# Designing a minibinder for a Neokomagataea monooxygenase

The target was antibiotic biosynthesis monooxygenase from Neokomagataea.

Target sequence: MSHAVHVVAIIRVTPERAPELEAELARCLRDTRKEEGSVSYQISKDLEDIGRFTAVEEWASQAAFEAHLKAPHFQALAALSEKLEAKLDIMQLQPLDPAA

Starting binder: SNYDDPEALFFLIRDLYNGRVEDPDVVLDAIKRAGMPTPEELAGQFFIALKTGNGRNAEGFRRLLDRVEEAYEDPDDRREFREAKERLLRRMQ

Predicted starting complex, target first:
């Protein structure tokens, strides 16, 4: 039985670069939601920090998350993000168990 | 497709950065067998490896960047990758 993978990613660019990044993020969002292993996937823009975007993700398994990392739409986002000098933080997370 | 197996390249680049693969030439050979992805595609893969890896072999990662730059035959591709390499190296400081 595979274990779900929870991810939060924060990506930041200068305000000047935000429109271009947002367009690519929107394309990545649409294509990612079509992936079989995506349980939930949402990208949101920060209401006060122009150029900051946050993804909240749940994947059916580690293999599903790794398939996402190699998907063409993710690879295109990665290439653009590098070119735009984006700051990127990717956090894989374990939800807290309330019974602990 | 065969030339488009980013799992082999991305994870191999990250394994080098993490020290699970010691020799950058192993990774360079894999990049060449993949047909030398465009500078933008490969720079993106290096970027994600940098952000998801631990840097135990930062020197091997730096050497791989240099060797990939040299491996591009087209001068415009080589220059484009060199620019990406400079950005990536600044992130490693």

All complexes here were modeled, so every binding outcome is a prediction rather than a measurement.

## Binder helix 4 and the surface around target Glu82

The first step changed binder valine 68 to threonine, at a helix 4 position with no steady target contact. Incorporating this substitution was predicted to leave affinity about the same. Threonine made no steady contact either, and the starting design remained the current lead.

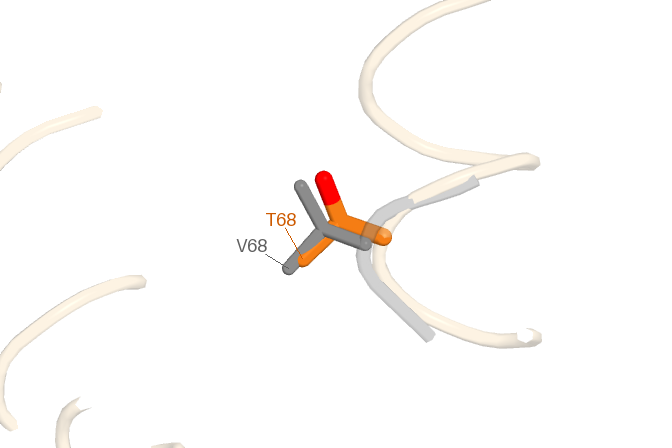
Valine 68 to threonine, with the old side chain gray and the new one orange; target residues, blue in these close-ups, are too distant to appear here. Throughout, dashed lines are the polar contacts of just the one model drawn; the text goes by what most predictions agree on, which may be fewer bonds.

The second step changed glutamate 40 to aspartate and phenylalanine 47 to valine in helix 3. Glu40 had formed a salt bridge with target Lys83, while Phe47 lay against target Ser81, Glu82 and Leu88. Following these substitutions, predicted binding was reduced. Asp40 touched Lys83 without the bridge, Val47 reached only Glu82, and binder Lys51 shifted from target Leu88 to Asp89 and Ile90. Either shortened side chain could have been responsible.

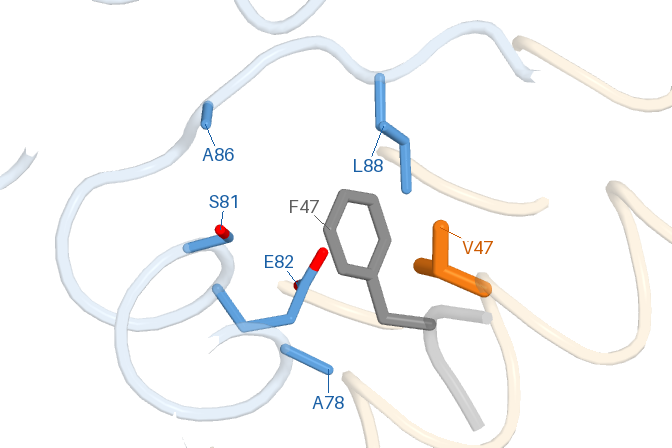
Phenylalanine 47 to valine, with target Ser81, Glu82 and Leu88.

Next came proline 6 to methionine and arginine 87 to isoleucine. Pro6 had no steady target contact, whereas Arg87, in helix 5, paired with target Glu82 and touched Glu85. Relative to the current lead, the pair was predicted to be highly detrimental, and no reliable complex emerged. Removing a positive charge beside these glutamates was a plausible cause, though the proline change could have contributed.

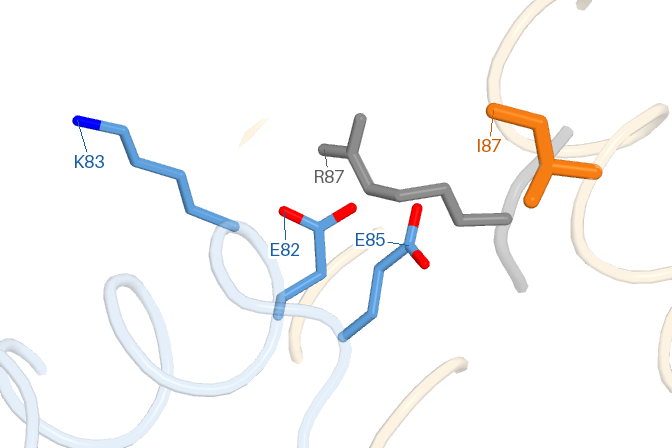
Arginine 87 to isoleucine, with target Glu82, Lys83 and Glu85.

The fourth step combined glutamate 7 to leucine, in helix 1, with phenylalanine 47 to histidine. Glu7 had formed a salt bridge with target Lys70, and Phe47 covered the patch at target Leu88. Modeled binding under these substitutions was severely impaired, leaving the binder's placement uncertain. Leucine cannot pair with a charge, and the more polar histidine may have suited that patch poorly.

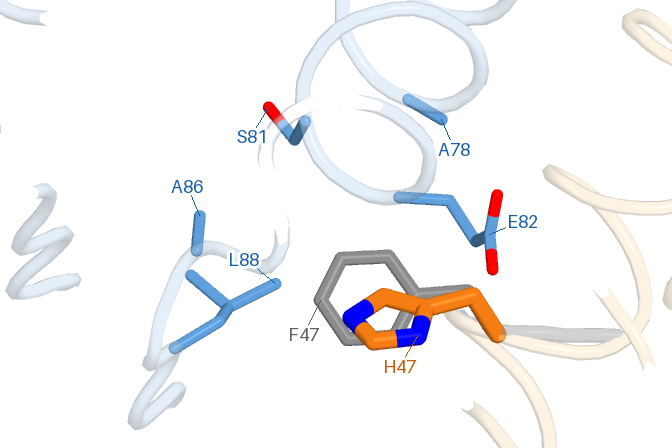
Phenylalanine 47 to histidine, overlaid on the earlier design's pose, with target Ser81, Glu82 and Leu88.

The fifth step changed alanine 84 to phenylalanine, where helix 5 just grazed target Glu82. Carrying it, the binder was expected to attach less firmly. The ring settled against Glu82, and binder Arg91 lost its salt bridge to that residue. A bulky, nonpolar group may have crowded this charged site.

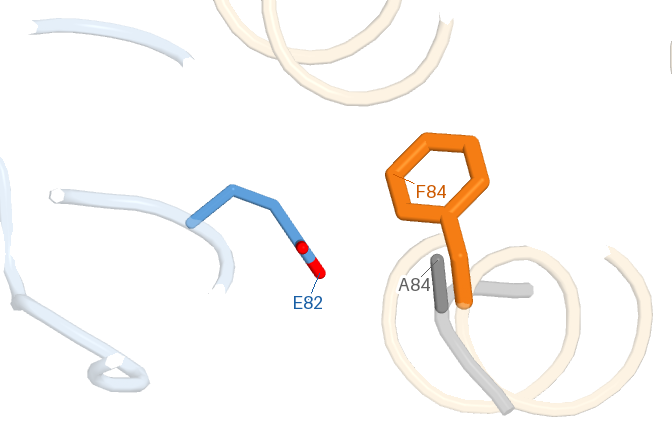
Alanine 84 to phenylalanine, with target Glu82.

The sixth step paired alanine 84 to valine with phenylalanine 11 to methionine. Ala84 had brushed target Glu82, and Phe11 rested on target Glu66. Against the current lead, the computed result was roughly equivalent. Val84 stayed at the fringe of Glu82, Met11 and binder Phe10 met target Lys70, and binder Glu7 reached target Gln75. The Arg91 bridge vanished here too, so its loss alone probably did not explain the previous step.

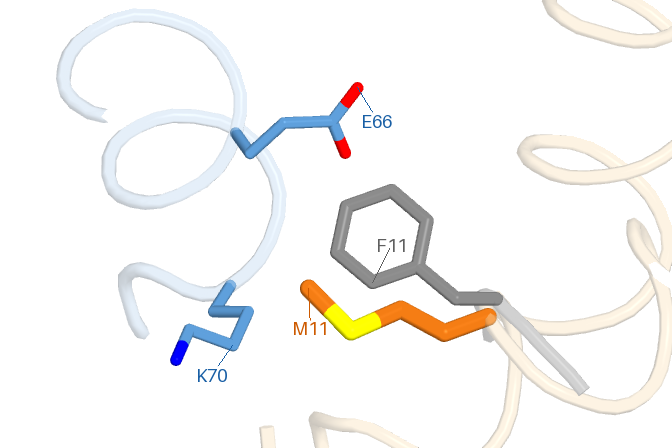
Phenylalanine 11 to methionine, with target Glu66 and Lys70.

The seventh step changed arginine 91 to glutamine. Besides bridging to target Glu82, Arg91 had touched Glu85 and hydrogen-bonded to the backbone of Ala86. Incorporating glutamine was predicted to boost affinity, and this design became the current lead. Gln91 kept the Ala86 bond. Binder Glu40, Arg87 and Leu88 gained contacts with target Ala79, Lys83 and Glu82, respectively, while binder Lys51 lost its backbone bond to target Leu88. A shorter, neutral hydrogen-bond donor may have let helix 5 settle more closely.

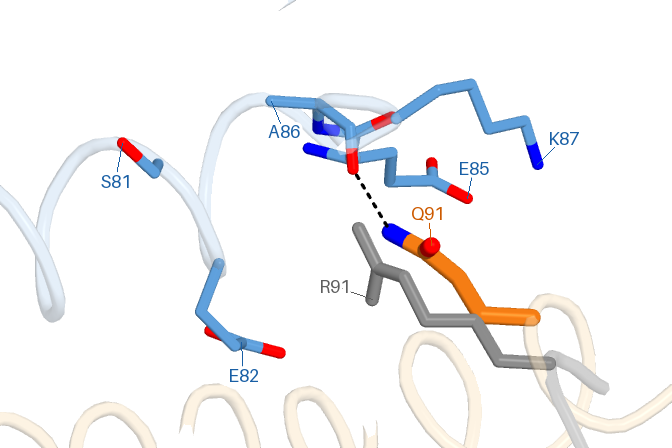
Arginine 91 to glutamine, with target Glu82, Glu85 and Ala86.

## Target Lys70 and the strand around target Leu88

The eighth step changed glutamate 7 to aspartate. In the current lead, Glu7 only skimmed target Lys70. Following the substitution, predicted binding was essentially unaltered. Asp7 made the same faint contact, suggesting that the acid's length mattered little.

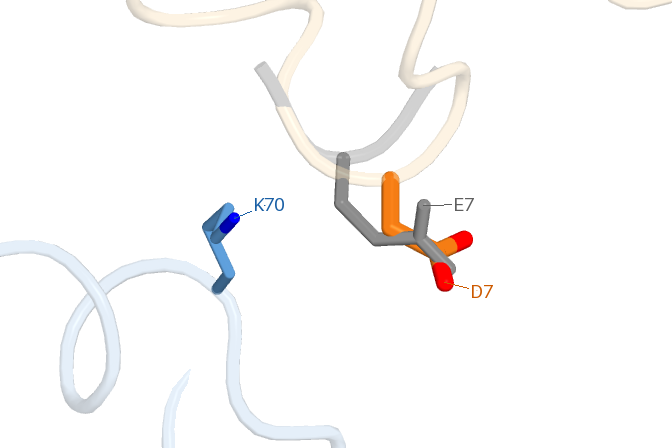
Glutamate 7 to aspartate, with target Lys70.

The ninth step changed glutamate 40 to proline and lysine 51 to arginine. These residues had rested on target Ala79 and Leu88, respectively. Relative to the current lead, the pair was predicted to be neutral. Pro40 scarcely reached Ala79, Arg51 added a hydrogen bond to the Leu88 backbone, and binder Thr52 met target Ile90. A gain and a loss might have canceled, or neither might have mattered.

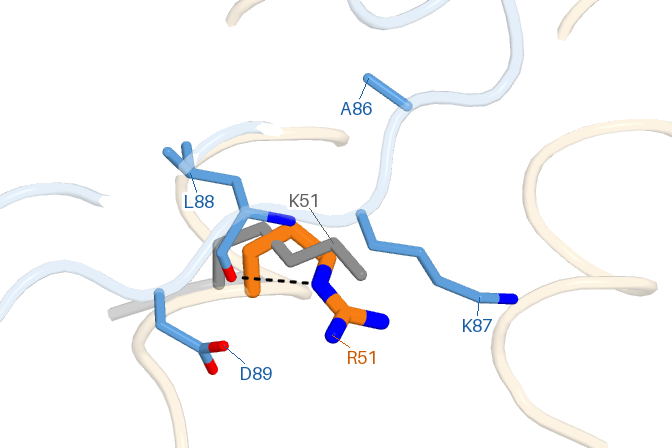
Lysine 51 to arginine, with target Lys87, Leu88 and Asp89.

The tenth step made lysine 51 to arginine alone, again replacing the side chain against target Leu88. Modeled binding under this substitution was preserved. Arg51 made the backbone bond and a salt bridge with target Asp89, and Thr52 again met Ile90. These additions brought no evident benefit, perhaps because exposed polar contacts compete with water. The current lead kept Lys51.

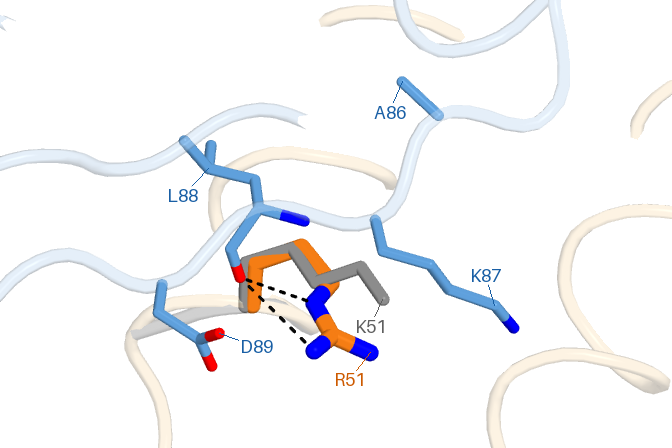
Lysine 51 to arginine as a single substitution, with target Lys87, Leu88 and Asp89.

## Across binder helices 1, 3 and 5

The eleventh step changed arginine 87 to glutamine and arginine 90 to histidine. Arg87 had bridged to target Glu82 while touching Lys83 and Glu85, and Arg90 bridged to Glu85. Carrying both substitutions, the binder was expected to attach far less firmly, and it found no dependable position. Neither replacement is normally charged, so the acidic patch probably lost its partners.

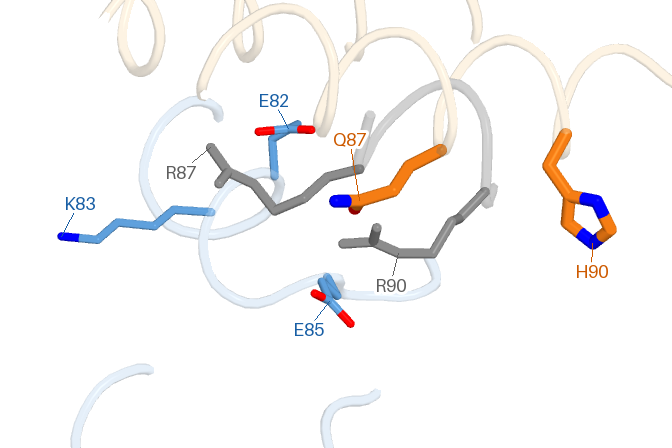
Arginine 87 to glutamine and arginine 90 to histidine, with target Glu82, Lys83 and Glu85.

The twelfth step changed glutamate 7 to asparagine and phenylalanine 47 to proline. Glu7 had lightly touched target Lys70, while Phe47 spanned target Ser81, Glu82, Ala86 and Leu88. Against the current lead, the computed result was much worse, with no trustworthy binding arrangement. Proline seemed the likelier cause, since it removed the ring and tends to disrupt helices.

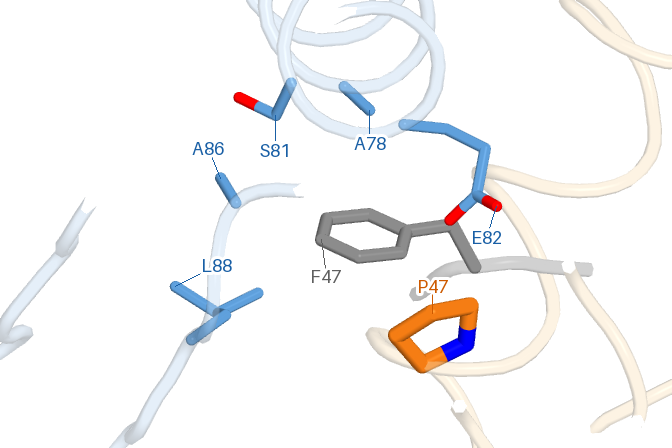
Phenylalanine 47 to proline, with target Ser81, Glu82, Ala86 and Leu88.

The thirteenth step changed phenylalanine 11 to asparagine and alanine 43 to glycine, residues that had lain against target Glu66 and Glu82, respectively. Incorporating both was predicted to raise affinity, and this design became the current lead. Asn11 only brushed target Lys70, and Gly43 only brushed Glu82. However, binder Arg14 gained a salt bridge with Glu66, and Arg87 gained a hydrogen bond to the Glu82 backbone. The smaller residues may have made room for these arginines, though neither substitution was tested alone.

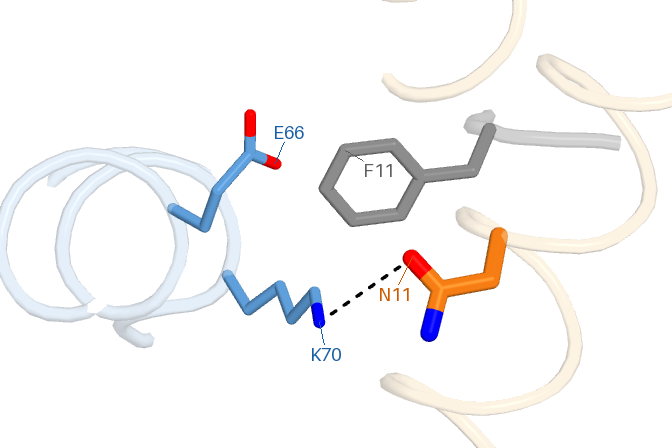
Phenylalanine 11 to asparagine, with target Glu66 and Lys70.

The fourteenth step changed glycine 44 to valine and glutamine 45 to serine. Gly44 had grazed target Ala78, Ala79 and Glu82, and Gln45 grazed target Gln75. Following these substitutions, predicted binding was reduced. Val44 pressed on Ala79, and Ser45 had no steady contact. Binder Phe47 and Lys51 gained contacts, but binder Glu7 and Leu88 lost theirs with target Lys70 and Glu82. Valine's bulk may have nudged the helices out of position.

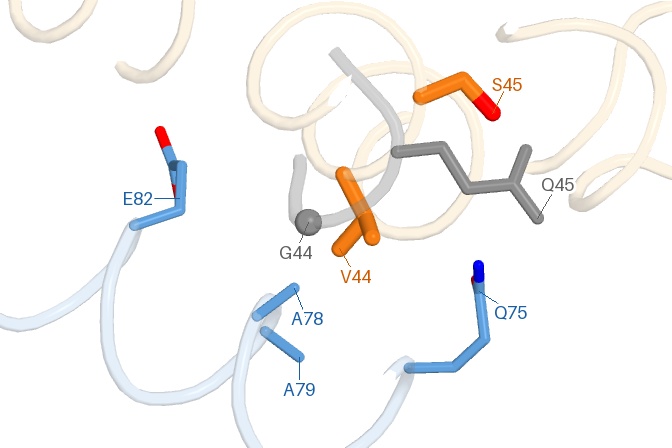
Glycine 44 to valine and glutamine 45 to serine, with target Gln75, Ala78, Ala79 and Glu82.

The fifteenth step changed arginine 14 to leucine and arginine 87 to aspartate, replacing the salt-bridge partners of target Glu66 and Glu82. Relative to the current lead, the pair was predicted to be strongly detrimental. Leu14 made no steady contact, and Asp87 placed a negative charge near target Glu82 and Glu85. Binder Phe10 and Leu88 also lost contacts. Repulsion probably compounded the loss of the bridges.

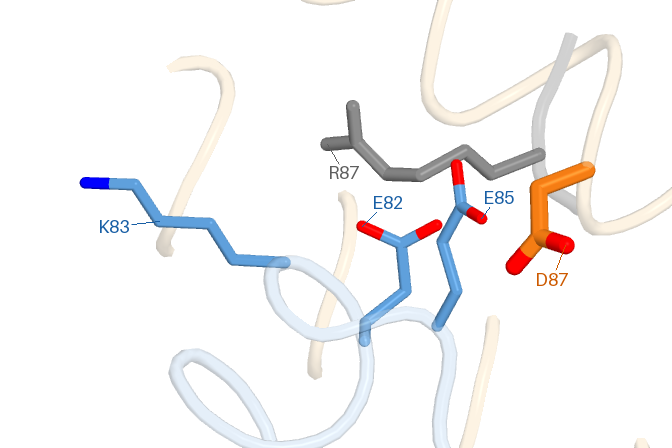
Arginine 87 to aspartate, with target Glu82, Lys83 and Glu85.

The sixteenth step changed arginine 87 to tyrosine and leucine 88 to lysine. Both binder residues had contacted target Glu82, with Arg87 also touching Lys83 and Glu85. Modeled binding under these substitutions was greatly impaired, and no credible complex formed. A neighboring lysine apparently could not make up for the arginine, and losing leucine may have added to the cost.

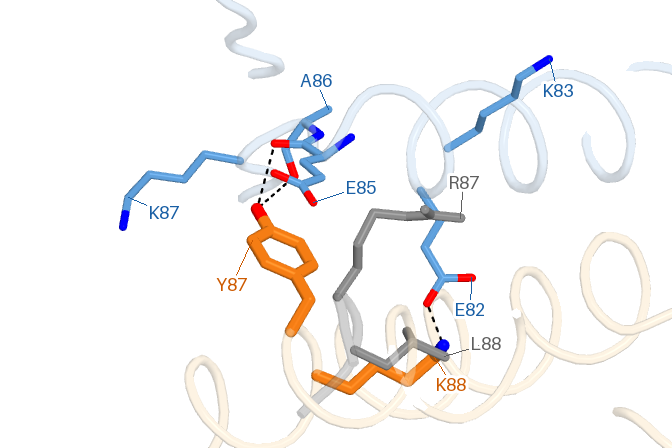
Arginine 87 to tyrosine and leucine 88 to lysine, with target Glu82, Lys83 and Glu85.

## What this target wants from a binder

The best design came from the thirteenth step and carried phenylalanine 11 to asparagine, alanine 43 to glycine and arginine 91 to glutamine. It was predicted to bind far better than the start, with a confidently modeled interface.

Final binder: SNYDDPEALFNLIRDLYNGRVEDPDVVLDAIKRAGMPTPEELGGQFFIALKTGNGRNAEGFRRLLDRVEEAYEDPDDRREFREAKERLLRQMQ

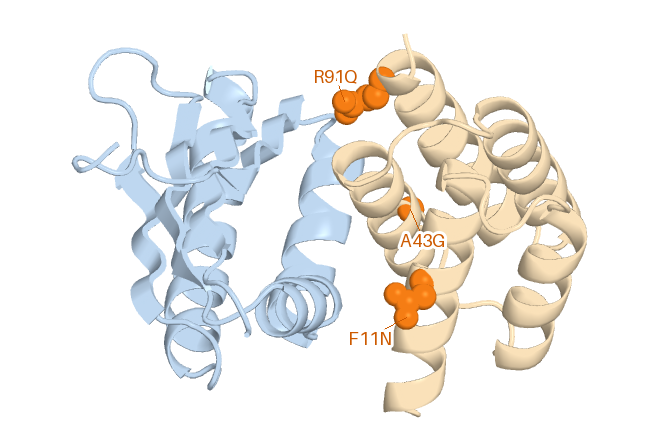
The final complex, with the target pale blue, the binder pale orange and the side chains that differ from the start as orange spheres.

The predictions favored positive charge facing the target's glutamates: binder Arg87 at Glu82, Arg90 at Glu85 and Arg14 at Glu66. They also favored the large nonpolar ring of binder Phe47 against target Ser81, Glu82 and Leu88. Every replacement of Arg87 or Phe47 fared worse, although each came with a second substitution. Binder Phe10 on target Leu69 and Lys70, and Ile48 on target Phe74 and Ala78, supplied further packing but were never varied.

At binder position 91, the predictions preferred neutral glutamine, bonded to the backbone of target Ala86. Asparagine 11 and glycine 43 were favored as a pair, while position 7 accepted either acid and position 51 either lysine or arginine. The models argued against an aromatic ring at 84 and, less directly, against added bulk at 44, proline at 47 and an acid at 87.